The YdaS antitoxin of the YdaST toxin-antitoxin system, from Hyphomicrobiales, posed a problem of mixed chemistry. On one side of the site, hydrophobic side chains from a strand and neighboring helices lay beside acidic glutamates. On the other, a glycine-containing loop offered backbone groups for hydrogen bonding among proline, leucine and tryptophan side chains. The binder, a nanobody, had to meet both surfaces at once.

Target sequence: MLRMTRAELHELVWSKPMTEIARLYGVRDQHVAQACDAHEIARPRPGHWQKVEHGKSVETAALDNKNHSPEAIIIIEPAVGRPGRLQWGDEDDAAKRRAA

Starting nanobody: EVQLVESGGGLVQAGESLRLSCAASGSTDSIPQMGWYRQPPGKQREGVAAINSDGETKYAESVKGRFAISKANAKNTVYLQMNSLRPEDTAVYYCKVTGILRSYWGQGTQVTVSS

Predicted starting complex, target first:
């Protein structure tokens, strides 16, 4: 069970592609998208991450708090049979490889 | 905001055991991963052990078979059982909590293993 605030889900979906979120946290990208739609969280449009990759200017859509609080709790169910990945990448070894 | 409370360090003789603990509080968010890092004297900080929310674990090769990581799910608490301690295990041990958006580090606890 993946639990966070609405504001955090907004930041998450604008920080990395849905497929990466699904892989890291053992959830289905469809369920992440459904949670965003149900809580009025704008999602990146198709092609957004390609623009980012090619250095093009992009804007993050604002979080509209008219009907939902940024502190509202979002729960996303785990994908059956797909555990999340261990993130050894925040360790010093991953940072050293990137800096080299 | 996540607050970390570490305990369990100290001075022991080679061959003895210690158990470290780290409790995370201050957020209702899921914690995808918790773990332990250590910094030996005069060396860079290195990973020791990690455990994710599914119970999968990873260990540094130098501690496999001697150290065991575990967690108490209801308390967001991670433990490191350190058995058969050696002088080269002497280090400051840091709890690390990997949140959804950012990571948090404990203040560190000294473990000293004398021969």

Every structure and every effect on binding described here was computed, and none was measured. Residues are numbered sequentially along each chain, without an antibody numbering scheme, and belong to the nanobody unless marked as the target's.

In the starting model, CDR1 ran along the target's N-terminal strand, CDR2 met the target loop from Pro83 to Trp88, and CDR3 reached the hydrophobic patch. This was the first working design.

## Variant 1: Leu101Arg/Arg102Lys

The Leu101Arg/Arg102Lys change in CDR3 seemed to hurt predicted binding. Leu101 had rested against target Glu8, Glu11 and Leu12, while Arg102 only grazed target Glu11. Arginine might look a natural partner for those glutamates, but the variant could not be placed reliably. Leucine may have suited the nonpolar parts of this helix better, although the two mutations were not separated.

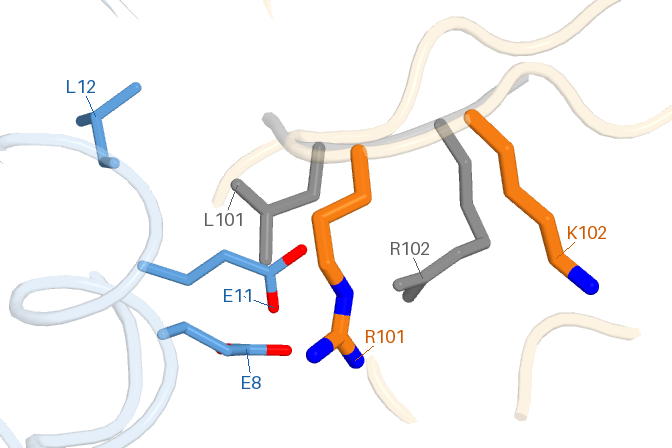
Leu101Arg/Arg102Lys laid onto the earlier pose, with old side chains gray, new ones orange, and target Glu8, Glu11 and Leu12 blue. These views use one predicted model apiece and draw its polar contacts as dashes; the discussion ignores those that don't recur across predictions.

## Variant 2: Ile100Phe

For Ile100Phe, the computed verdict was a large loss. Ile100 in CDR3 had nestled among target Leu2, Met4 and Leu12, with its backbone hydrogen-bonded to target Tyr25. Phenylalanine kept the hydrophobic character in a larger, flatter shape, yet no dependable pose emerged to explain the loss. The starting design stayed.

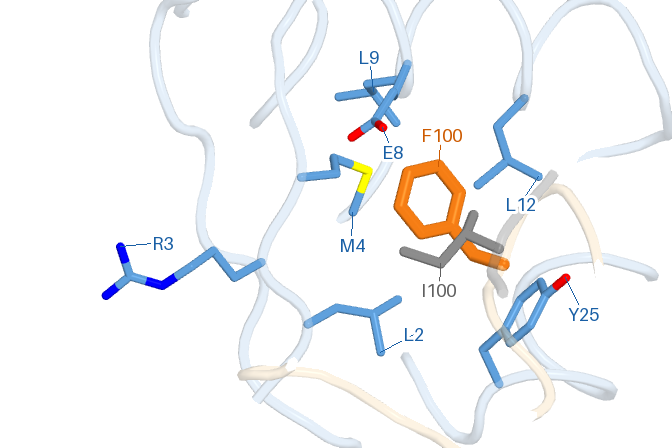
Ile100Phe beside target Leu2, Met4, Leu12 and Tyr25.

## Variant 3: Lys96Leu/Leu101Asn

The Lys96Leu/Leu101Asn substitutions in CDR3 sharply reduced predicted affinity. Lys96 had made marginal contact with target Asp90, and Leu101 had covered target Leu12 and the nearby glutamates. The variant had no trustworthy pose. A short polar amide would plausibly cover that surface poorly, but removing the lysine's charge could also have mattered.

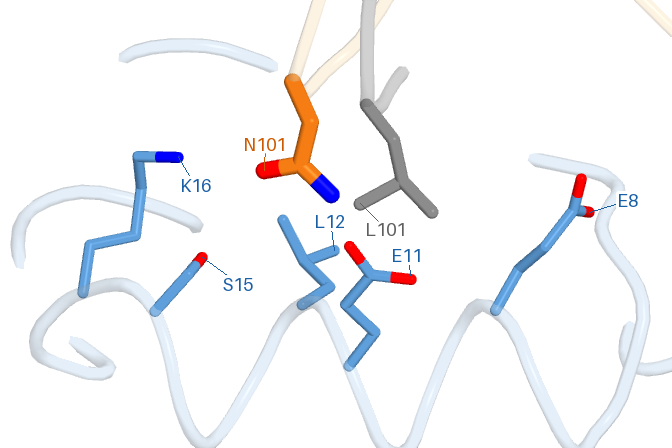
Leu101Asn laid onto the earlier pose, near target Glu8, Glu11 and Leu12.

## Variant 4: Asp29Thr/Ala50Val

Variant Asp29Thr/Ala50Val had higher predicted affinity than the working design. In CDR1, Asp29 had touched target Met4 while holding a negative charge near target Glu8. Neutral Thr29 lay against target Arg3, Met4 and Glu8, presumably relieving the repulsion.

In CDR2, Ala50 had reached only target Trp88, whereas the larger valine also reached target Leu86. New contacts appeared nearby, between Glu56 and target Leu86 and between Ala60 and target Trp88. Charge relief, fuller packing or both could have produced the gain, and both mutations entered the working design.

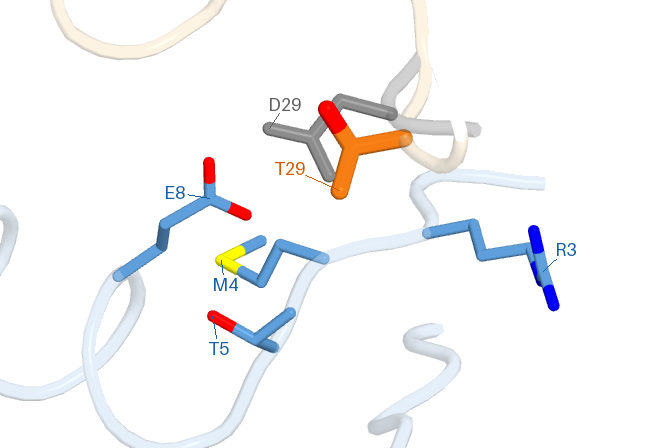
Asp29Thr beside target Arg3, Met4, Thr5 and Glu8.

## Variant 5: Thr28Asn

The Thr28Asn change seemed to do little to predicted binding. Both residues hydrogen-bonded to target Arg3 through their own backbone, which probably explains why the side chain at this CDR1 position made so little difference. Thr28 was retained.

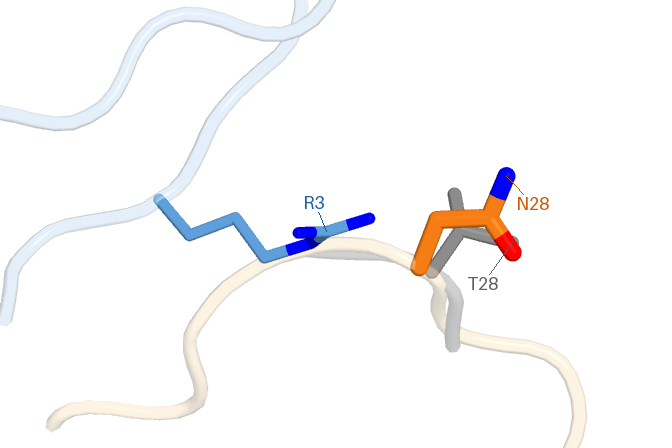
Thr28Asn next to target Arg3.

## Variant 6: Thr98Pro

Thr98Pro came out as a large predicted loss. Thr98 in CDR3 had only brushed target Gln87, yet the variant lacked a credible pose. Proline restricts the backbone and removes its amide hydrogen, so it may have distorted the loop that presented Ile100 and Leu101.

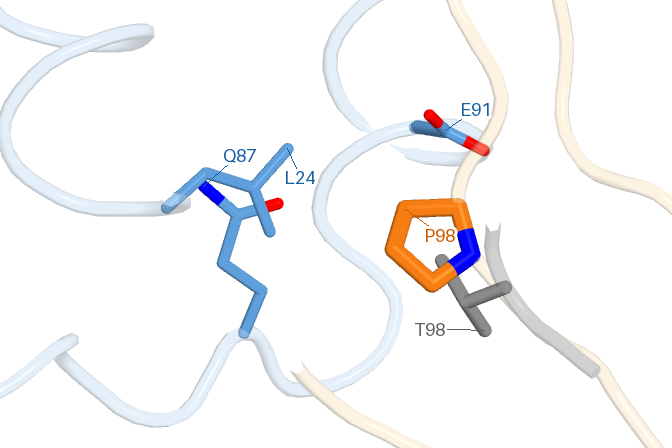
Thr98Pro with target Leu24, Gln87 and Glu91.

## Variant 7: Gln33Tyr/Ile100Met

The Gln33Tyr/Ile100Met substitutions greatly reduced modelled affinity. Gln33 in CDR1 had lain against target Gln87 and hydrogen-bonded to its backbone, while Ile100 occupied the hydrophobic patch. No reliable complex was found. Tyrosine may have been unable to reproduce the amide's bond, or flexible methionine may have fitted the patch less well.

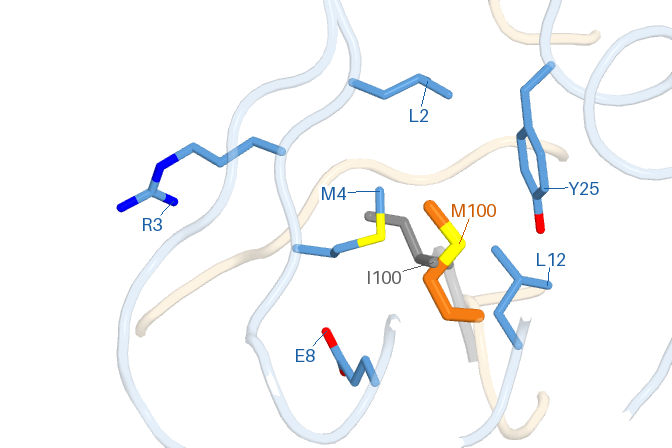
Ile100Met near target Leu2, Met4, Leu12 and Tyr25.

## Variant 8: Thr29Phe/Glu56Arg

With Thr29Phe/Glu56Arg, predicted affinity was lower than for the working design. Phe29 merely skimmed target Arg3, giving up threonine's packing against target Arg3, Met4 and Glu8. In CDR2, Arg56 kept the contacts with target Pro83 and Leu86 and added a hydrogen bond to the backbone of target Gly84. However, Asn52 and Asp54 lost their bonds to that glycine, and Asp54 also left target Pro83. The new bond may thus have come at its neighbors' expense, though either mutation could have caused the decline.

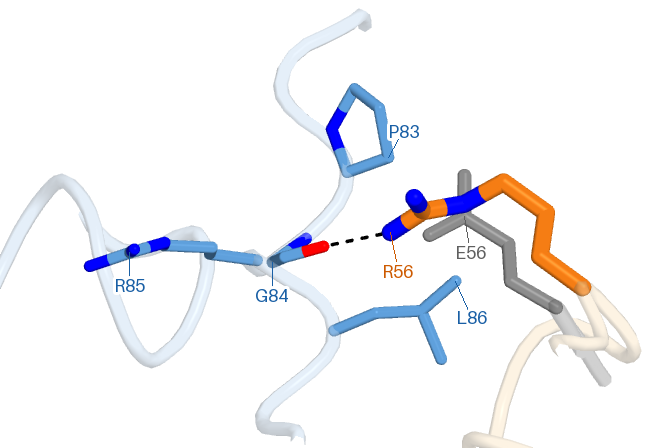
Glu56Arg against target Pro83, Gly84, Arg85 and Leu86.

## Variant 9: Ile100Phe

The Ile100Phe change, now made alongside Thr29 and Val50, seemed to help predicted binding. Phe100 preserved the contacts with target Leu2 and Met4 and the backbone hydrogen bond to target Tyr25. It exchanged packing against target Leu12 for packing against that tyrosine, a plausible partner for an aromatic ring. Elsewhere, Thr28 lost its bond to target Arg3.

The same mutation had fared very badly in the starting design, so its effect depended on Asp29Thr/Ala50Val. Perhaps that pair steadied the complex enough to accommodate the ring. Phe100 was carried forward.

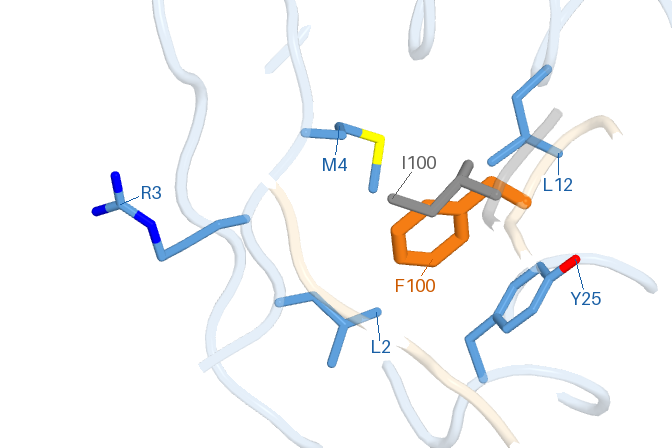
Ile100Phe among target Leu2, Met4, Leu12 and Tyr25.

## Variant 10: Glu56Thr/Arg102Ala

The computed verdict on Glu56Thr/Arg102Ala was a heavy loss. Glu56 had leaned on target Pro83 and Leu86, and Arg102 had lightly touched target Glu11, but neither replacement held a consistent contact. Asn52 also lost its hold on target Gly84 and Leu86, and Gln33 its packing against target Gln87. This suggested a general loosening along the target loop, which could not be assigned to one mutation.

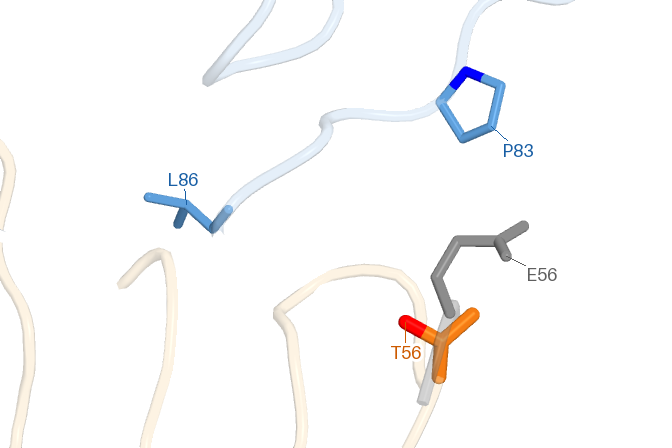
Glu56Thr near target Pro83 and Leu86.

## Variant 11: Phe100Ile/Leu101Phe

The Phe100Ile/Leu101Phe substitutions strongly reduced predicted affinity. They moved the aromatic ring from beside target Leu2, Met4 and Tyr25 to the position facing target Glu8, Glu11 and Leu12, and left the pose uncertain. Isoleucine had supported a defined complex in variant 4, which differed only in having Leu101. That comparison suggested that phenylalanine fitted poorly against the helix.

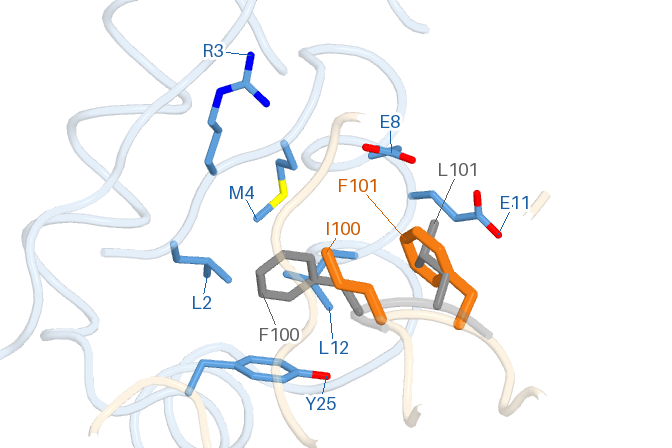
Phe100Ile/Leu101Phe with target Leu2, Met4, Glu8, Glu11, Leu12 and Tyr25.

## Variant 12: Ser30Thr/Asn52Phe

Variant Ser30Thr/Asn52Phe fell far below the working design in predicted affinity. In CDR1, Thr30 preserved serine's packing against target Leu2 and Arg3 and its bonds to the latter, but lost the hydrogen bond to the backbone of target Met1. In CDR2, Phe52 still touched target Leu86 but had no amide to bond to target Gly84.

Asp54 also lost its bond to that glycine, and Glu56 left target Leu86 while Gln33 gained contact with it. Lost hydrogen bonds to the target backbone, at either site or both, were a likely cause.

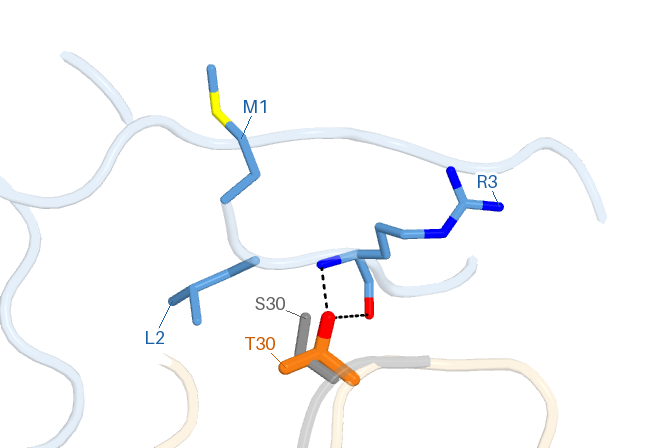
Ser30Thr alongside target Met1, Leu2 and Arg3.

## Variant 13: Tyr59Asn/Phe100Glu

The Tyr59Asn/Phe100Glu change seemed to hurt modelled binding badly. Tyr59 in CDR2 had only a glancing contact with target Trp88, whereas Phe100 had covered target Leu2, Met4 and Tyr25. Burying a carboxylate in that patch would be expected to be costly. Without a reliable pose, however, a contribution from Asn59 could not be excluded.

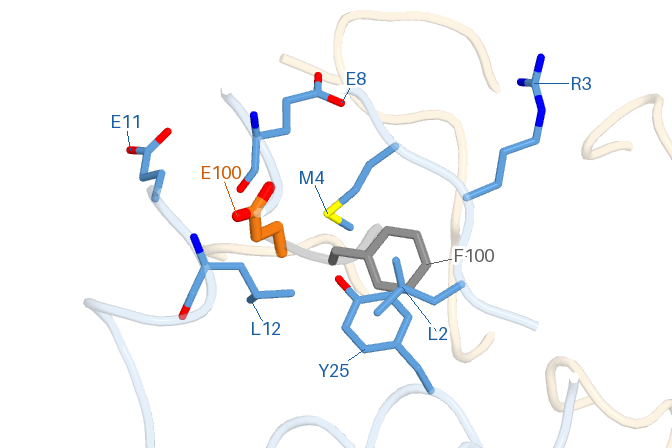
Phe100Glu near target Leu2, Met4, Glu8, Leu12 and Tyr25.

## Variant 14: Ser30Ala/Pro32Asp

Ser30Ala/Pro32Asp in CDR1 registered a large predicted loss. Alanine removed the hydroxyl that had bonded to the backbone of target Met1 and Arg3. Aspartate put a charge where the rigid proline ring had rested on target Tyr25. Either could explain why no convincing arrangement was found.

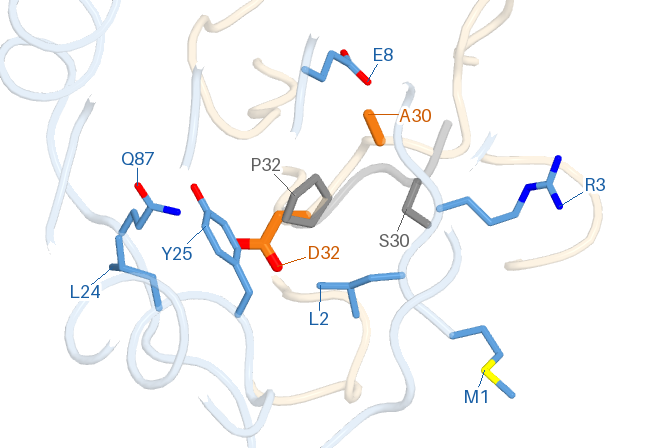
Ser30Ala/Pro32Asp laid onto the earlier pose, near target Met1, Leu2, Arg3 and Tyr25.

## Variant 15: Gln33Asn/Thr98Lys

The Gln33Asn/Thr98Lys substitutions reduced predicted affinity. Lys98 pressed against target Gln87, which threonine had scarcely reached, and formed a salt bridge with target Asp90. Phe100 also gained contact with target Leu12. Asn33, one methylene shorter than glutamine, still touched target Gln87 but no longer bonded to its backbone. The additions may not have repaid that lost bond, or lysine may have carried a cost of its own.

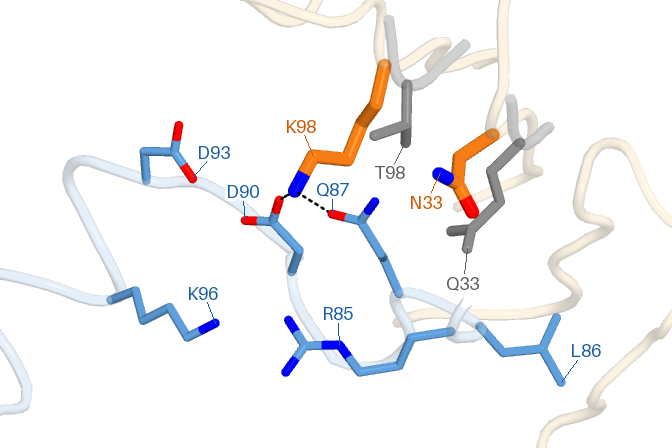
Gln33Asn/Thr98Lys with target Leu86, Gln87 and Asp90.

## Variant 16: Ser30Asn

With Ser30Asn, predicted affinity was much lower than for the working design. Ser30 had fitted against the target strand, bonding through both its hydroxyl and its backbone, while the variant could not be positioned with confidence. This single mutation suggested that polarity alone was insufficient and that serine's small size and geometry mattered.

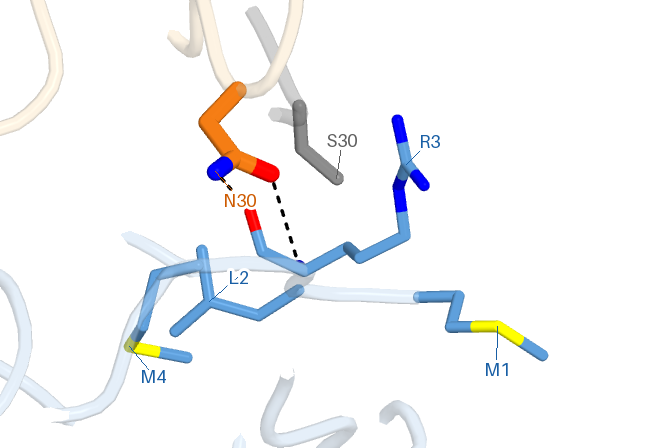
Ser30Asn beside target Met1, Leu2, Arg3 and Met4.

## Variant 17: Glu56Tyr

The Glu56Tyr change seemed to leave predicted binding about the same. Tyrosine lay against target Pro83 and Leu86 as glutamate had, implying that this nonpolar surface did not need a negative charge opposite it. The working design kept Glu56.

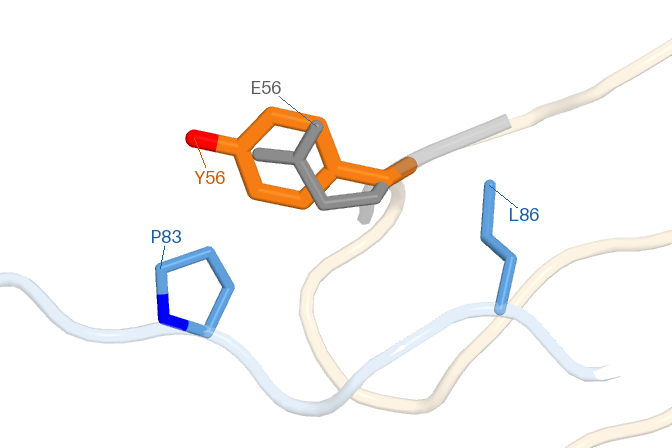
Glu56Tyr against target Pro83 and Leu86.

## Variant 18: Glu56Val/Lys58Gly

For Glu56Val/Lys58Gly in CDR2, the computed verdict was a gain. Val56 maintained the contacts with target Pro83 and Leu86. Lys58 had lain against target Trp88, whereas Gly58 only grazed target Leu86 and Trp88, so the contacts alone did not explain the improvement. Valine may have covered the surface without the cost of desolvating a charge, or glycine may have eased the local backbone. Both mutations joined the working design.

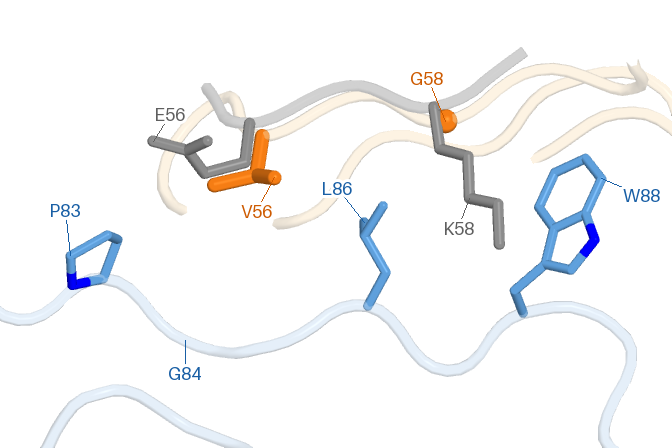
Glu56Val/Lys58Gly with target Pro83, Gly84, Leu86 and Trp88.

## Variant 19: Tyr59Trp

The Tyr59Trp substitution severely reduced predicted affinity. Tyr59 had hardly met target Trp88, and the variant gave no dependable pose, so direct contacts offered little explanation. The bulkier indole may have disturbed the nanobody's own structure around CDR2.

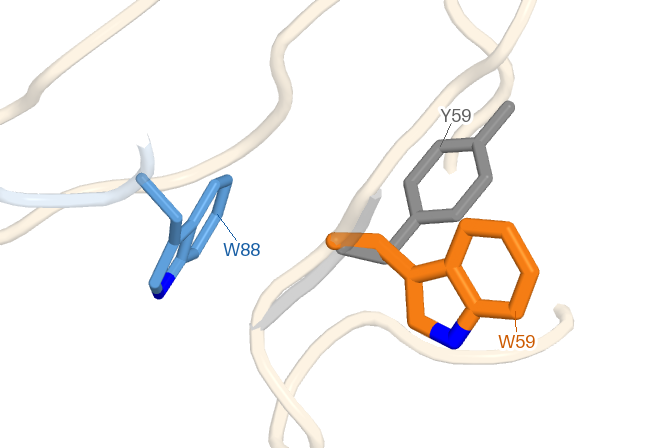
Tyr59Trp laid onto the earlier pose, near target Trp88.

## The resulting design

The best design was variant 18, which carried Asp29Thr/Ala50Val/Glu56Val/Lys58Gly/Ile100Phe. Its predicted binding was far better than that of the starting nanobody. Its interface was modelled with confidence and also included a hydrogen bond from Ser103 to target Asp92.

Final nanobody: EVQLVESGGGLVQAGESLRLSCAASGSTTSIPQMGWYRQPPGKQREGVAVINSDGVTGYAESVKGRFAISKANAKNTVYLQMNSLRPEDTAVYYCKVTGFLRSYWGQGTQVTVSS

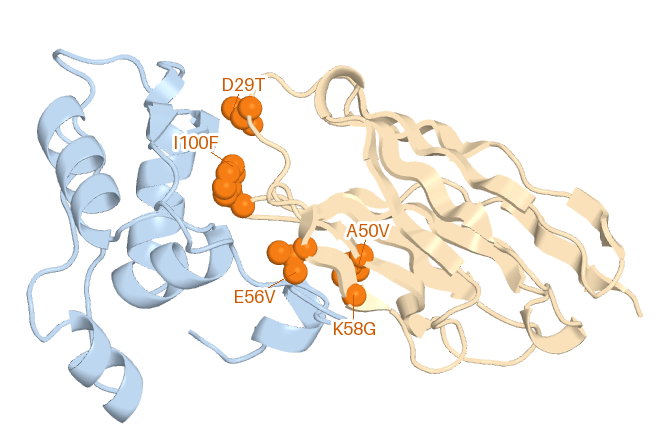
The whole final complex, with the target pale blue, the nanobody pale orange, and side chains that differ from the start as orange spheres.

## What the predictions favored

Along the target's N-terminal strand, the predictions favored a small hydrogen-bonding serine at position 30, with neutral Thr29 near target Glu8 and Pro32 against target Tyr25. The adjoining patch was best served by hydrophobic residues: leucine at 101 against the helix, and phenylalanine at 100 once Thr29 and Val50 were present.

Along the target loop, the favored designs kept Gln33 bonded to the backbone of target Gln87, and Asn52 and Asp54 to that of target Gly84. Compact valines at 50 and 56 covered target Pro83, Leu86 and Trp88, although each arrived with a partner mutation, and position 56 also tolerated glutamate and tyrosine.

The clearest things to avoid were asparagine at 30, tryptophan at 59 and proline at 98. Paired mutations also cautioned against a charge at 32 or 100 and against polar, charged or aromatic replacements for Leu101. Variants that gained a salt bridge or hydrogen bond while surrendering existing bonds to the target backbone were predicted to bind less well.